The target was an IPExxxVDY family protein from Bacteroidota.

Target sequence: MKNHLELTVEKIDSLIRDNLFFDFHVFSYDTKKLILAGSENLTYYHTLEIIFEDVFFVSGIFAQLKTDNKSTVFSIPEDQHLLNLTYEIEQGYHLFTLKAEDFKSNFIIAAKSISFNTDTVYYYNRKDLKPNERIAYFISL

Starting nanobody: QLQLVESGGGLVQAGGSMRLSCAASRNIANSAAGWHRQAPGKQRELVAKIKGTSTDYADSVKGRFTISRDNTKNTVYLQMNSLKVEDTAVYYCAAHDPETLKTYWGQGTQVTVSS

The predicted pose of the binder on its target:
Amino acid sequence: MKNHLELTVEKIDSLIRDNLFFDFHVFSYDTKKLILAGSENLTYYHTLEIIFEDVFFVSGIFAQLKTDNKSTVFSIPEDQHLLNLTYEIEQGYHLFTLKAEDFKSNFIIAAKSISFNTDTVYYYNRKDLKPNERIAYFISL
Amino acid sequence: QLQLVESGGGLVQAGGSMRLSCAASRNIANSAAGWHRQAPGKQRELVAKIKGTSTDYADSVKGRFTISRDNTKNTVYLQMNSLKVEDTAVYYCAAHDPETLKTYWGQGTQVTVSS
């Protein structure tokens, strides 16, 4: 039986893989949460935010990450114990990996909790925002 | 909202050919489009995708299947040659809607390959 965390990760993976092309970047970190954001065109907007709270460890390429929708993209790593030992990750954190097709190494995050939303966040000003639409925090108004 | 309607599915003998069509309700000429399939008891998998002139295929269909588009008709095609029983599945069209920035799916069309 899958727990809530496992179901959440599977839902996120499904949302990513339901798109034909989907890229990610680190959108923000504010000492409370880290947001990975993705879309079909990260130059102009994102349409998925993966939100990690109480982040202990991050390892990965900080450039924009291309994903491959032919296989699992976002997962709980099978070898959590080895990763905890390797990276000195304390007890009480959950591990997550994002697999990029353009790099061999995974993006790895250790955090206490995860959530997501499918809001559209524009990287430019516009006036006619619908519910669940926002303008990115770094865009001057 | 983007609507996608698949057609062209049906029954075909192994070794045969079939062409699927996906008609879009608005202009998707510059948008990503693709085909997925789902066999009974299996997860949905990518078959082929196209964006601009760039195409990509699942390993299991490379050399047998060809994705193409006719932008004047807002239609995406999947030409399936040298069909195998393992290709039996419901085939779904998907495309990015440039107005909503979301990916939409058709209802699917059954392809059955008999030996």
């Amino acid at each position: 039986m899958k727990n809530h965390l496992e179901l959440t990760v599977e839902k996120i993976d499904s949302l990513i893989r339901d798109n034909l092309f989907f890229d990610f970047h680190v959108f923000s970190y504010d000492t409370k949460k880290l947001i990975l954001a993705g879309s079909e065109n990260l130059t102009y907007y994102h349409t998925l935010e993966i939100i990690f709270e109480d982040v202990f460890f991050v390892s990965g390429i900080f450039a924009q990450l291309k994903t491959d929708n032919k296989s699992t993209v976002f997962s709980i790593p099978e070898d959590q114990h080895l990763l905890n030992l390797t990276y000195e990750i304390e007890q009480g954190y959950h591990l997550f990996t994002l697999k990029a097709e353009d790099f061999k190494s995974n993006f790895i995050i250790a955090a206490k909790s995860i959530s997501f939303n499918t809001d559209t966040v524009y990287y430019y000003n516009r006036k006619d925002l619908k519910p669940n639409e926002r303008i990115a925090y770094f865009i001057s108004l | 909202q983007l609507q996608l309607v698949e057609s062209g599915g049906g029954l075909v003998q192994a070794g045969g050919s079939m062409r699927l069509s996906c008609a879009a309700s608005r202009n998707i000429a510059n948008s990503a489009a693709g085909w997925h399939r789902q066999a009974p008891g299996k997860q949905r998998e990518l078959v082929a995708k196209i964006k601009g002139t760039s195409t990509d295929y699942a390993d299991s269909v490379k050399g047998r299947f060809t994705i193409s588009r006719d932008n004047t008709k807002n239609t995406v095609y999947l030409q399936m040659n040298s069909l195998k029983v393992e290709d039996t599945a419901v085939y779904y069209c998907a495309a990015h809607d440039p107005e909503t920035l979301k990916t939409y799916w058709g209802q699917g069309t059954q392809v059955t390959v008999s030996s």

Every structure and every effect on binding described here was computed rather than measured.

Round 1 made two mutations in the nanobody, Asp56→Tyr and Leu101→Val. Asp56, in CDR2, formed a salt bridge with target Lys70, while Leu101, in CDR3, lay against target Tyr45 and Tyr122. The variant was predicted to bind far more weakly than the starting design, which remained the reference, the best design so far. No reliable binding pose emerged. Tyrosine lacks the charge that paired with the lysine, and valine may be too short to reach the aromatic rings, so either mutation could have been responsible.

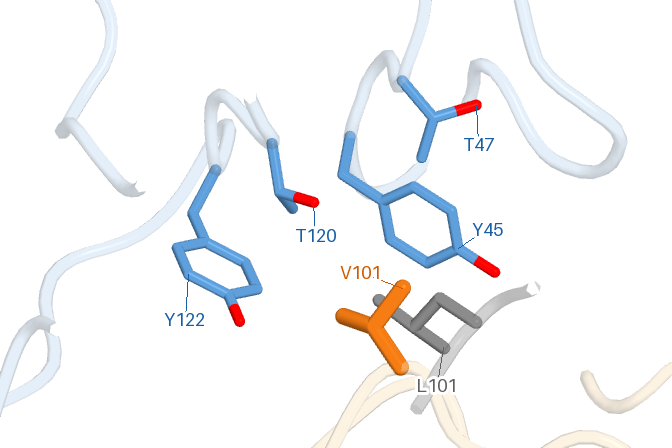
Leu101→Val beside target Tyr45 and Tyr122, with the old side chain in gray, the new one in orange and target residues in blue. Only one of the repeated predictions is pictured each time, with dashes for its possible hydrogen bonds; only those that persist from model to model count as bonds in the text.

Round 2 combined Gly34→Trp with Leu101→Phe. Gly34, in CDR1, only grazed target Leu20, and Leu101 rested on the two target tyrosines. The pair was computed to be strongly unfavorable, and the nanobody could not be placed with confidence. Both mutations added bulky rings, so crowding at either site was plausible.

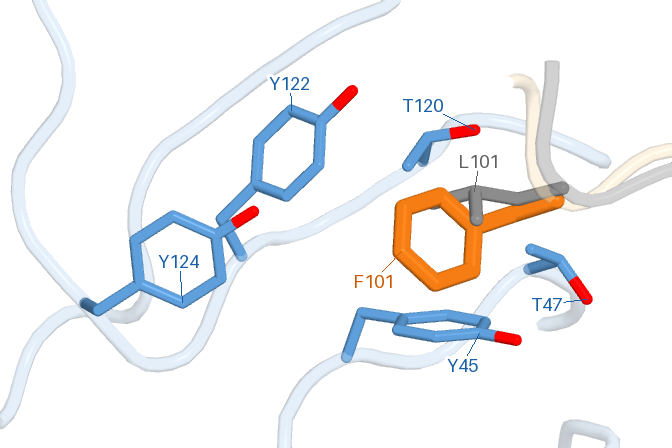
Leu101→Phe laid onto the reference pose, near target Tyr45, Tyr122 and Tyr124.

In round 3, Gly34→Arg alone changed the glycine beside target Leu20. Predicted binding was much weaker, with no dependable pose. Here a single mutation carried the blame, suggesting that this spot had no room for a long, charged side chain.

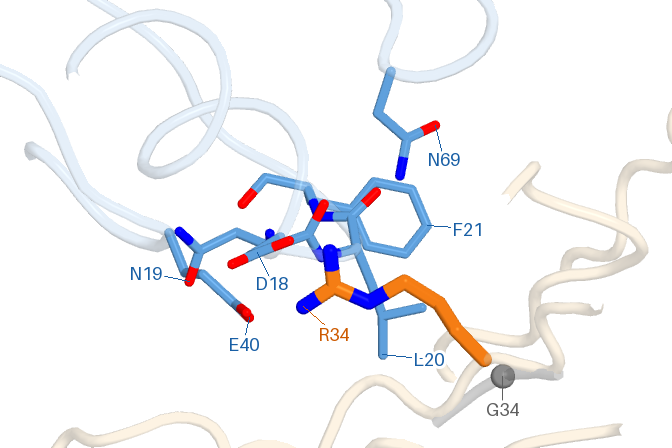
Gly34→Arg laid onto the reference pose, among target Asn19, Leu20 and Phe21.

Round 4 tried His96→Arg and Thr103→Glu in CDR3. His96 leaned on target Glu40 and hydrogen-bonded to target Tyr45, and Thr103 hydrogen-bonded to target Asn19 and Glu40. Together the mutations were predicted to be harmful. The new contacts were uncertain. An arginine near the target's glutamate might look attractive, but the added glutamate could have repelled that same residue, and the arginine may not have fitted.

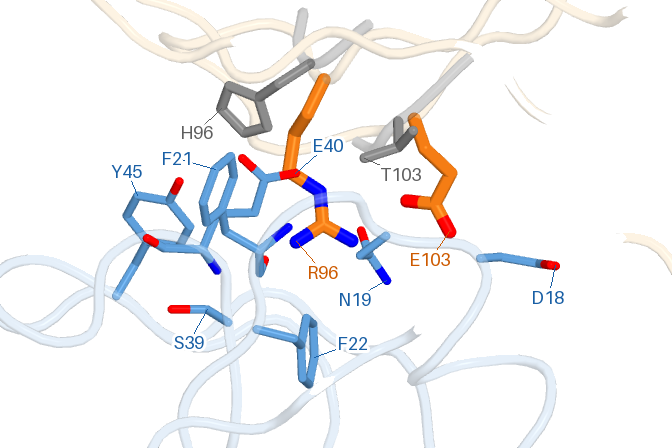
His96→Arg and Thr103→Glu laid onto the reference pose, with target Asn19, Glu40 and Tyr45.

Round 5 paired Ile50→Leu with His96→Thr. Ile50, in CDR2, made only marginal contact with target Phe21, whereas His96 engaged target Glu40 and Tyr45. This variant was predicted to bind more tightly and became the reference. Leu50 stayed marginal. Thr96 gave up the bond to Tyr45 but hydrogen-bonded to Glu40, and nanobody Lys51 settled against Glu40 and bonded to its backbone. Closer engagement of that glutamate may explain the gain, though neither mutation was tested alone.

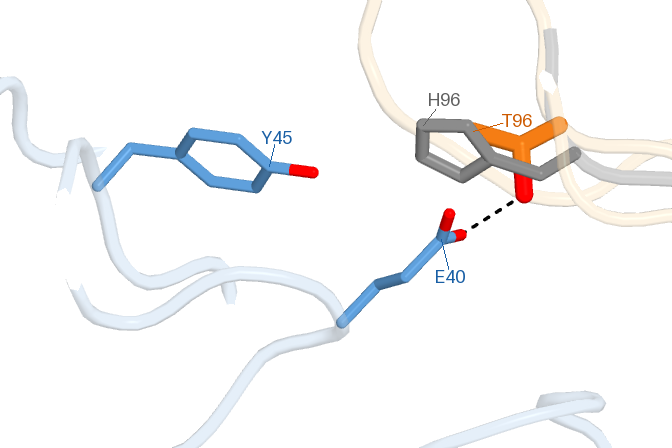
His96→Thr with target Glu40 and Tyr45.

Round 6 introduced Lys102→Arg in CDR3, where the lysine donated a hydrogen bond to the backbone of target Thr118. The mutation was computed to be favorable and joined Leu50 and Thr96 in the reference. Arginine kept the backbone bond, added one to target Thr120 and lay against target Thr47, although nanobody Lys51 lost a salt bridge with target Glu40. The broad guanidinium group probably reached more of this threonine-rich patch than lysine's single amine could.

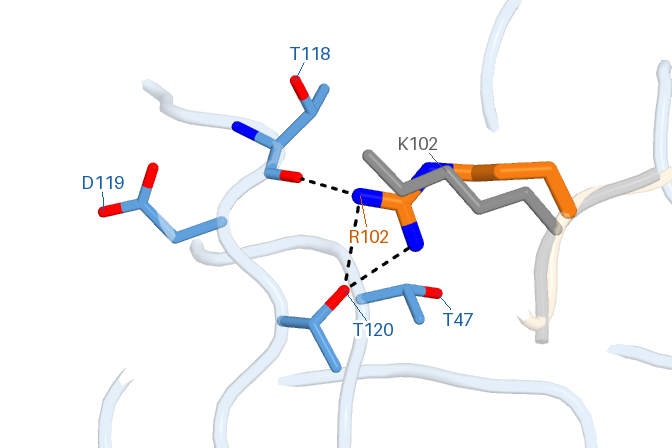
Lys102→Arg with target Thr47, Thr118 and Thr120.

Ser31→His and Lys51→Phe came together in round 7. Ser31, in CDR1, had no consistent contact with the target. Lys51, in CDR2, lay along target Phe21 and bonded to the backbone of target Glu40. The variant was predicted to bind much more weakly, and its pose was unresolved. Phenylalanine cannot supply that hydrogen bond, but this round could not separate the two mutations.

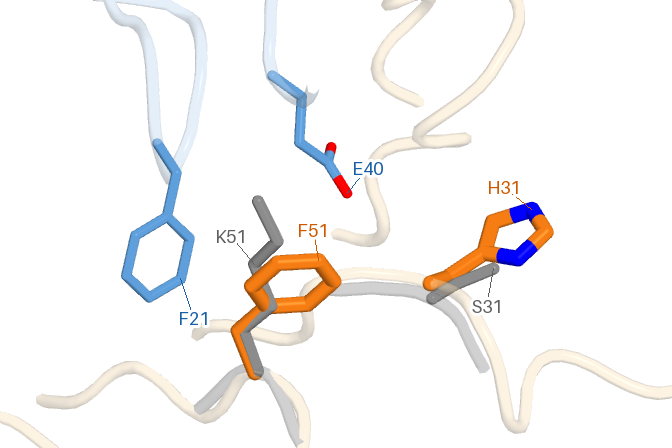
Lys51→Phe and Ser31→His laid onto the reference pose, with target Phe21 and Glu40.

Round 8 enlarged two CDR1 residues through Ala32→Val and Gly34→Met. Ala32 nestled against target Leu20 and Phe21, and Gly34 brushed Leu20. The computed effect was highly unfavorable, leaving no trustworthy pose. Hydrophobic side chains suit such a patch chemically, but one or both probably needed more space than it offered.

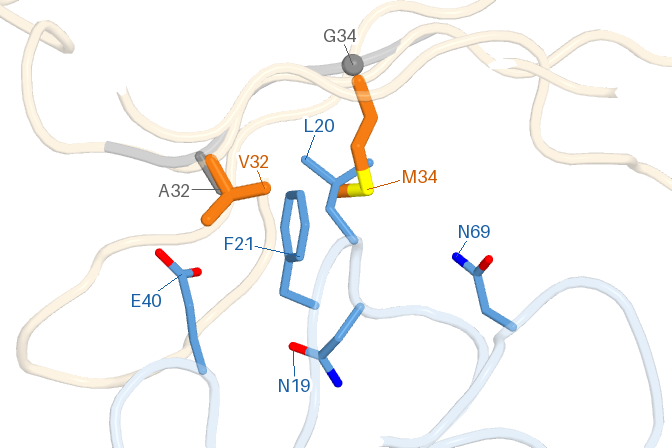
Ala32→Val and Gly34→Met laid onto the reference pose, with target Leu20 and Phe21.

Round 9 tested Ser31→His by itself, at a position with no steady partner on the target. It was predicted to be very harmful, and no convincing complex formed in the model. The contacts did not explain why. This mutation could therefore have accounted for the loss in round 7, leaving the effect of Lys51→Phe unknown.

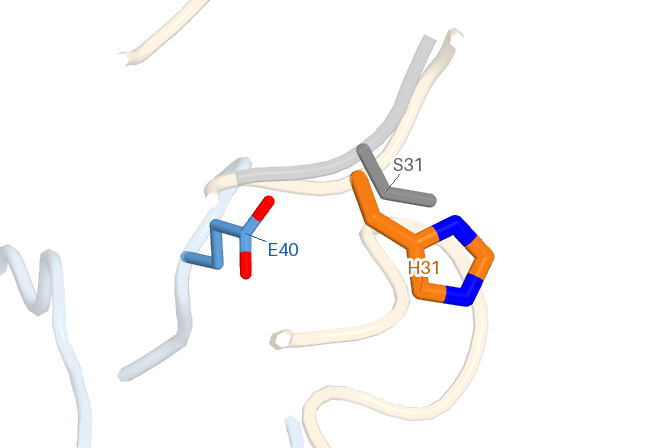
Ser31→His laid onto the reference pose, with target Glu40.

Round 10 made Leu50→Thr and Arg102→Tyr. Leu50 skimmed target Phe21, while Arg102 held target Thr47, Thr118 and Thr120. Binding was predicted to be far weaker, and the new contacts could not be established. Tyrosine was unlikely to reproduce arginine's hydrogen bonds, though a polar residue at position 50 might also have unsettled CDR2.

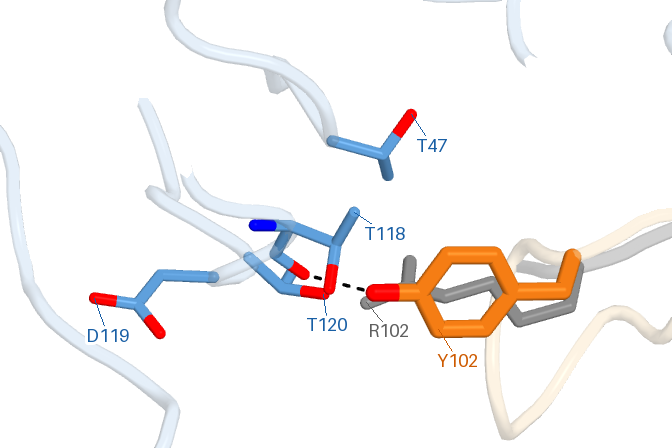
Arg102→Tyr with target Thr47, Thr118 and Thr120.

In round 11, Ala32→Pro replaced the alanine resting on target Leu20 and Phe21. The mutation was computed to be unfavorable. Proline kept both contacts and also touched target Glu40, so lost contact was not the explanation. Its rigid ring and missing backbone NH may have strained CDR1.

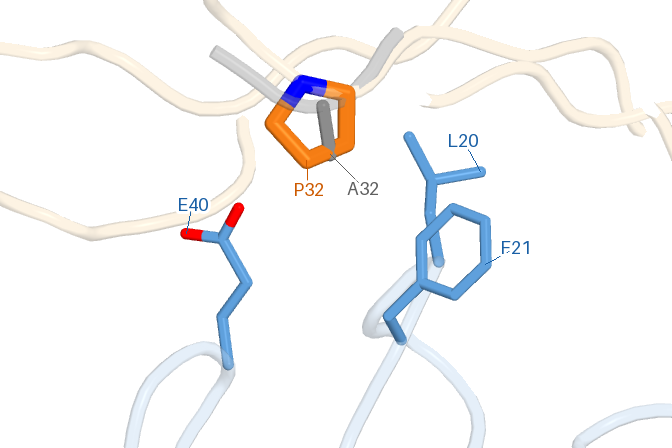
Ala32→Pro with target Leu20, Phe21 and Glu40.

Round 12 tried Leu101→Asp, where the reference leucine lay against target Tyr45. The nanobody was predicted to bind far more weakly and had no well-defined pose. A carboxylate is costly to remove from water and a poor partner for an aromatic face, which probably accounted for the loss.

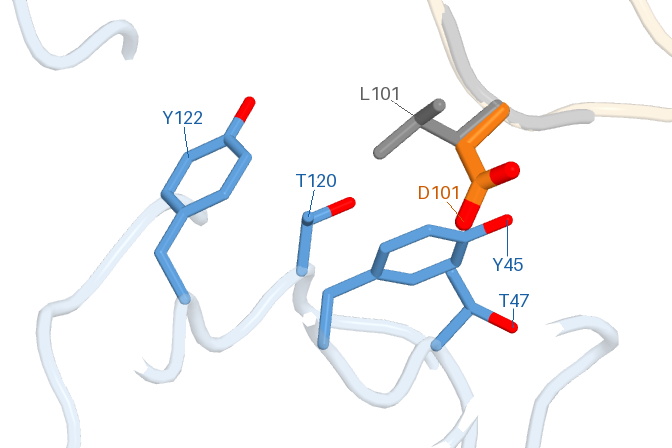
Leu101→Asp laid onto the reference pose, with target Tyr45 and Tyr122.

Round 13 changed CDR3 with Thr100→Tyr and Arg102→Thr. Thr100 scarcely reached target Thr120, and Arg102 spanned the three target threonines. The combination was predicted to be severely harmful, with a pose too uncertain to read. Threonine was presumably too short to replace arginine's bonds, although the bulky tyrosine could have contributed.

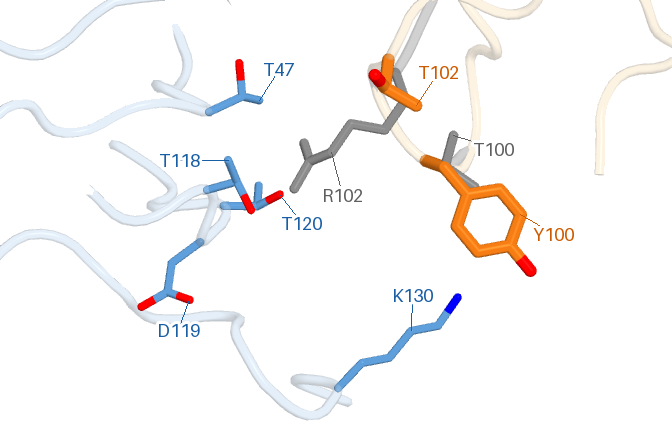
Arg102→Thr and Thr100→Tyr laid onto the reference pose, with target Thr47, Thr118 and Thr120.

Round 14 combined Thr96→His with Arg102→His. Thr96 was hydrogen-bonded to target Glu40, and Arg102 to target Thr118 and Thr120. This variant was predicted to bind more weakly, so the reference stood. His96 regained its bond to target Tyr45, nanobody Lys51 its salt bridge with Glu40, and nanobody Leu101 its contact with target Tyr122. His102 still touched target Thr47 but made neither of arginine's hydrogen bonds, a loss that may have outweighed those gains.

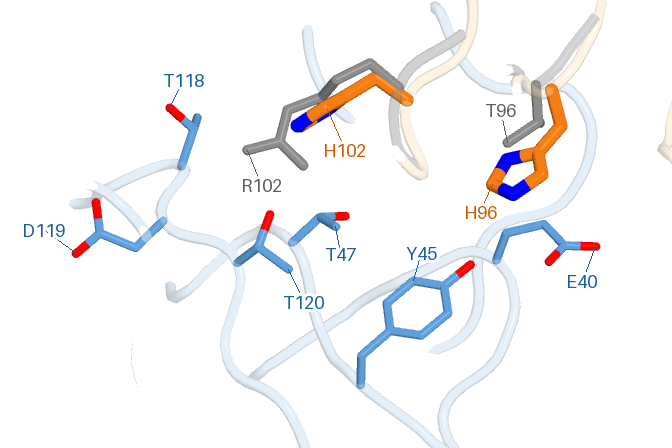
Arg102→His and Thr96→His with target Glu40, Tyr45, Thr47, Thr118 and Thr120.

Round 15 placed Ala95→Lys at the base of CDR3, where the alanine lightly touched target Leu20. The result was computed to be very unfavorable, and no pose could be trusted. As in round 3, a long, charged side chain probably fitted poorly beside that leucine.

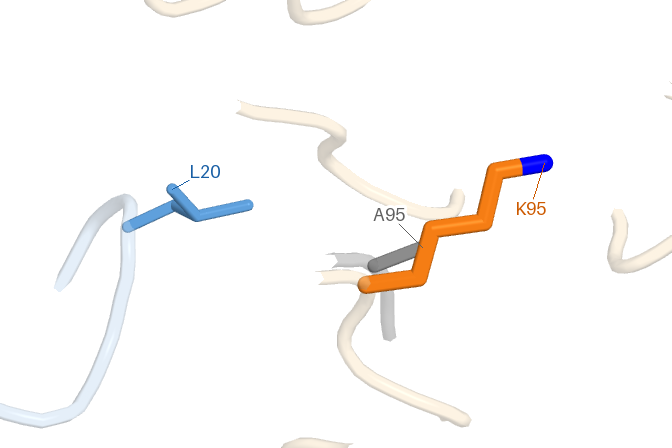
Ala95→Lys laid onto the reference pose, with target Leu20.

Round 16 paired Tyr57→Gly with Thr96→His. In the reference, Tyr57 of CDR2 made only glancing contact with target Lys70, and Thr96 bonded to target Glu40. The pair was predicted to be helpful and was carried forward. Gly57 remained peripheral, His96 lay against Glu40 and bonded to target Tyr45, and nanobody Lys51 recovered its salt bridge with Glu40. These contacts may have paid off because, unlike in round 14, Arg102 was retained. Glycine might also have relaxed CDR2, so the credit could not be assigned.

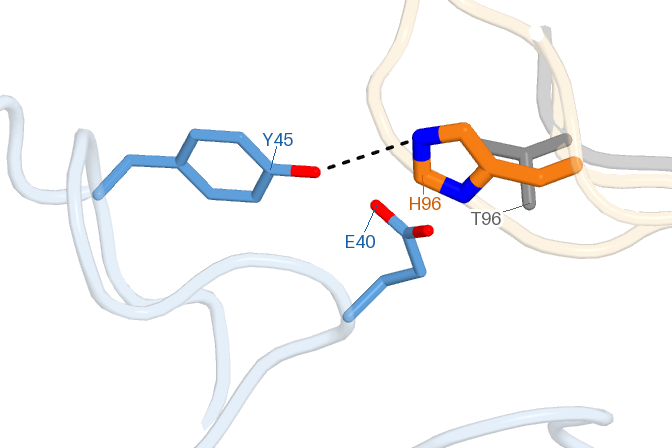
Thr96→His with target Glu40 and Tyr45.

That variant was the best overall and was predicted to bind far more tightly than the start. It carried Ile50→Leu, Tyr57→Gly and Lys102→Arg, with position 96 back at histidine.

Final sequence: QLQLVESGGGLVQAGGSMRLSCAASRNIANSAAGWHRQAPGKQRELVAKLKGTSTDGADSVKGRFTISRDNTKNTVYLQMNSLKVEDTAVYYCAAHDPETLRTYWGQGTQVTVSS

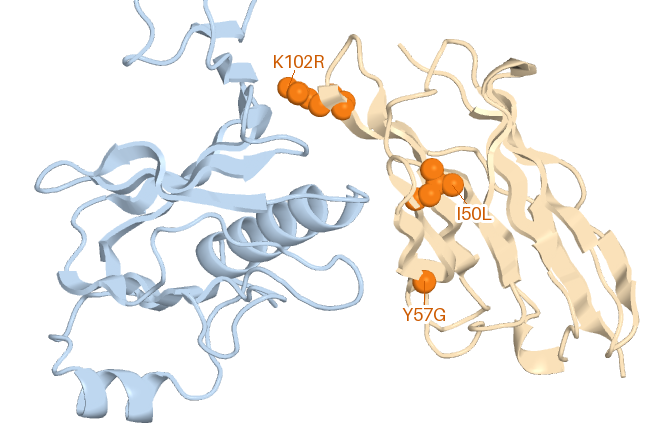
The whole final complex, with the target in pale blue, the nanobody in pale orange and the side chains that differ from the start as orange spheres.

Overall, the predictions favored a binder that fitted closely around target Leu20 and Phe21, using small residues (Ala32, Gly34, Ala94 and Ala95) and the long side chains of Lys49 and Lys51. Around this patch, complementary charges paired binder Arg44 with target Asp18, binder Lys51 with target Glu40, and binder Asp56 with target Lys70. The framework's Trp105 and Leu46 added contact with target Asp18 and Lys70, respectively, though neither was varied.

In CDR3, the clearest predicted preference was for arginine at 102, able to donate hydrogen bonds to both target Thr118 and Thr120. The favored designs also kept hydrophobic Leu101 against target Tyr45, polar Thr103 beside target Asn19, and histidine or threonine at 96 next to target Glu40. The predictions argued against large or charged side chains at binder positions 34 and 95, proline at 32, histidine at 31, an acid at 101, and giving up arginine's hydrogen bonds at 102.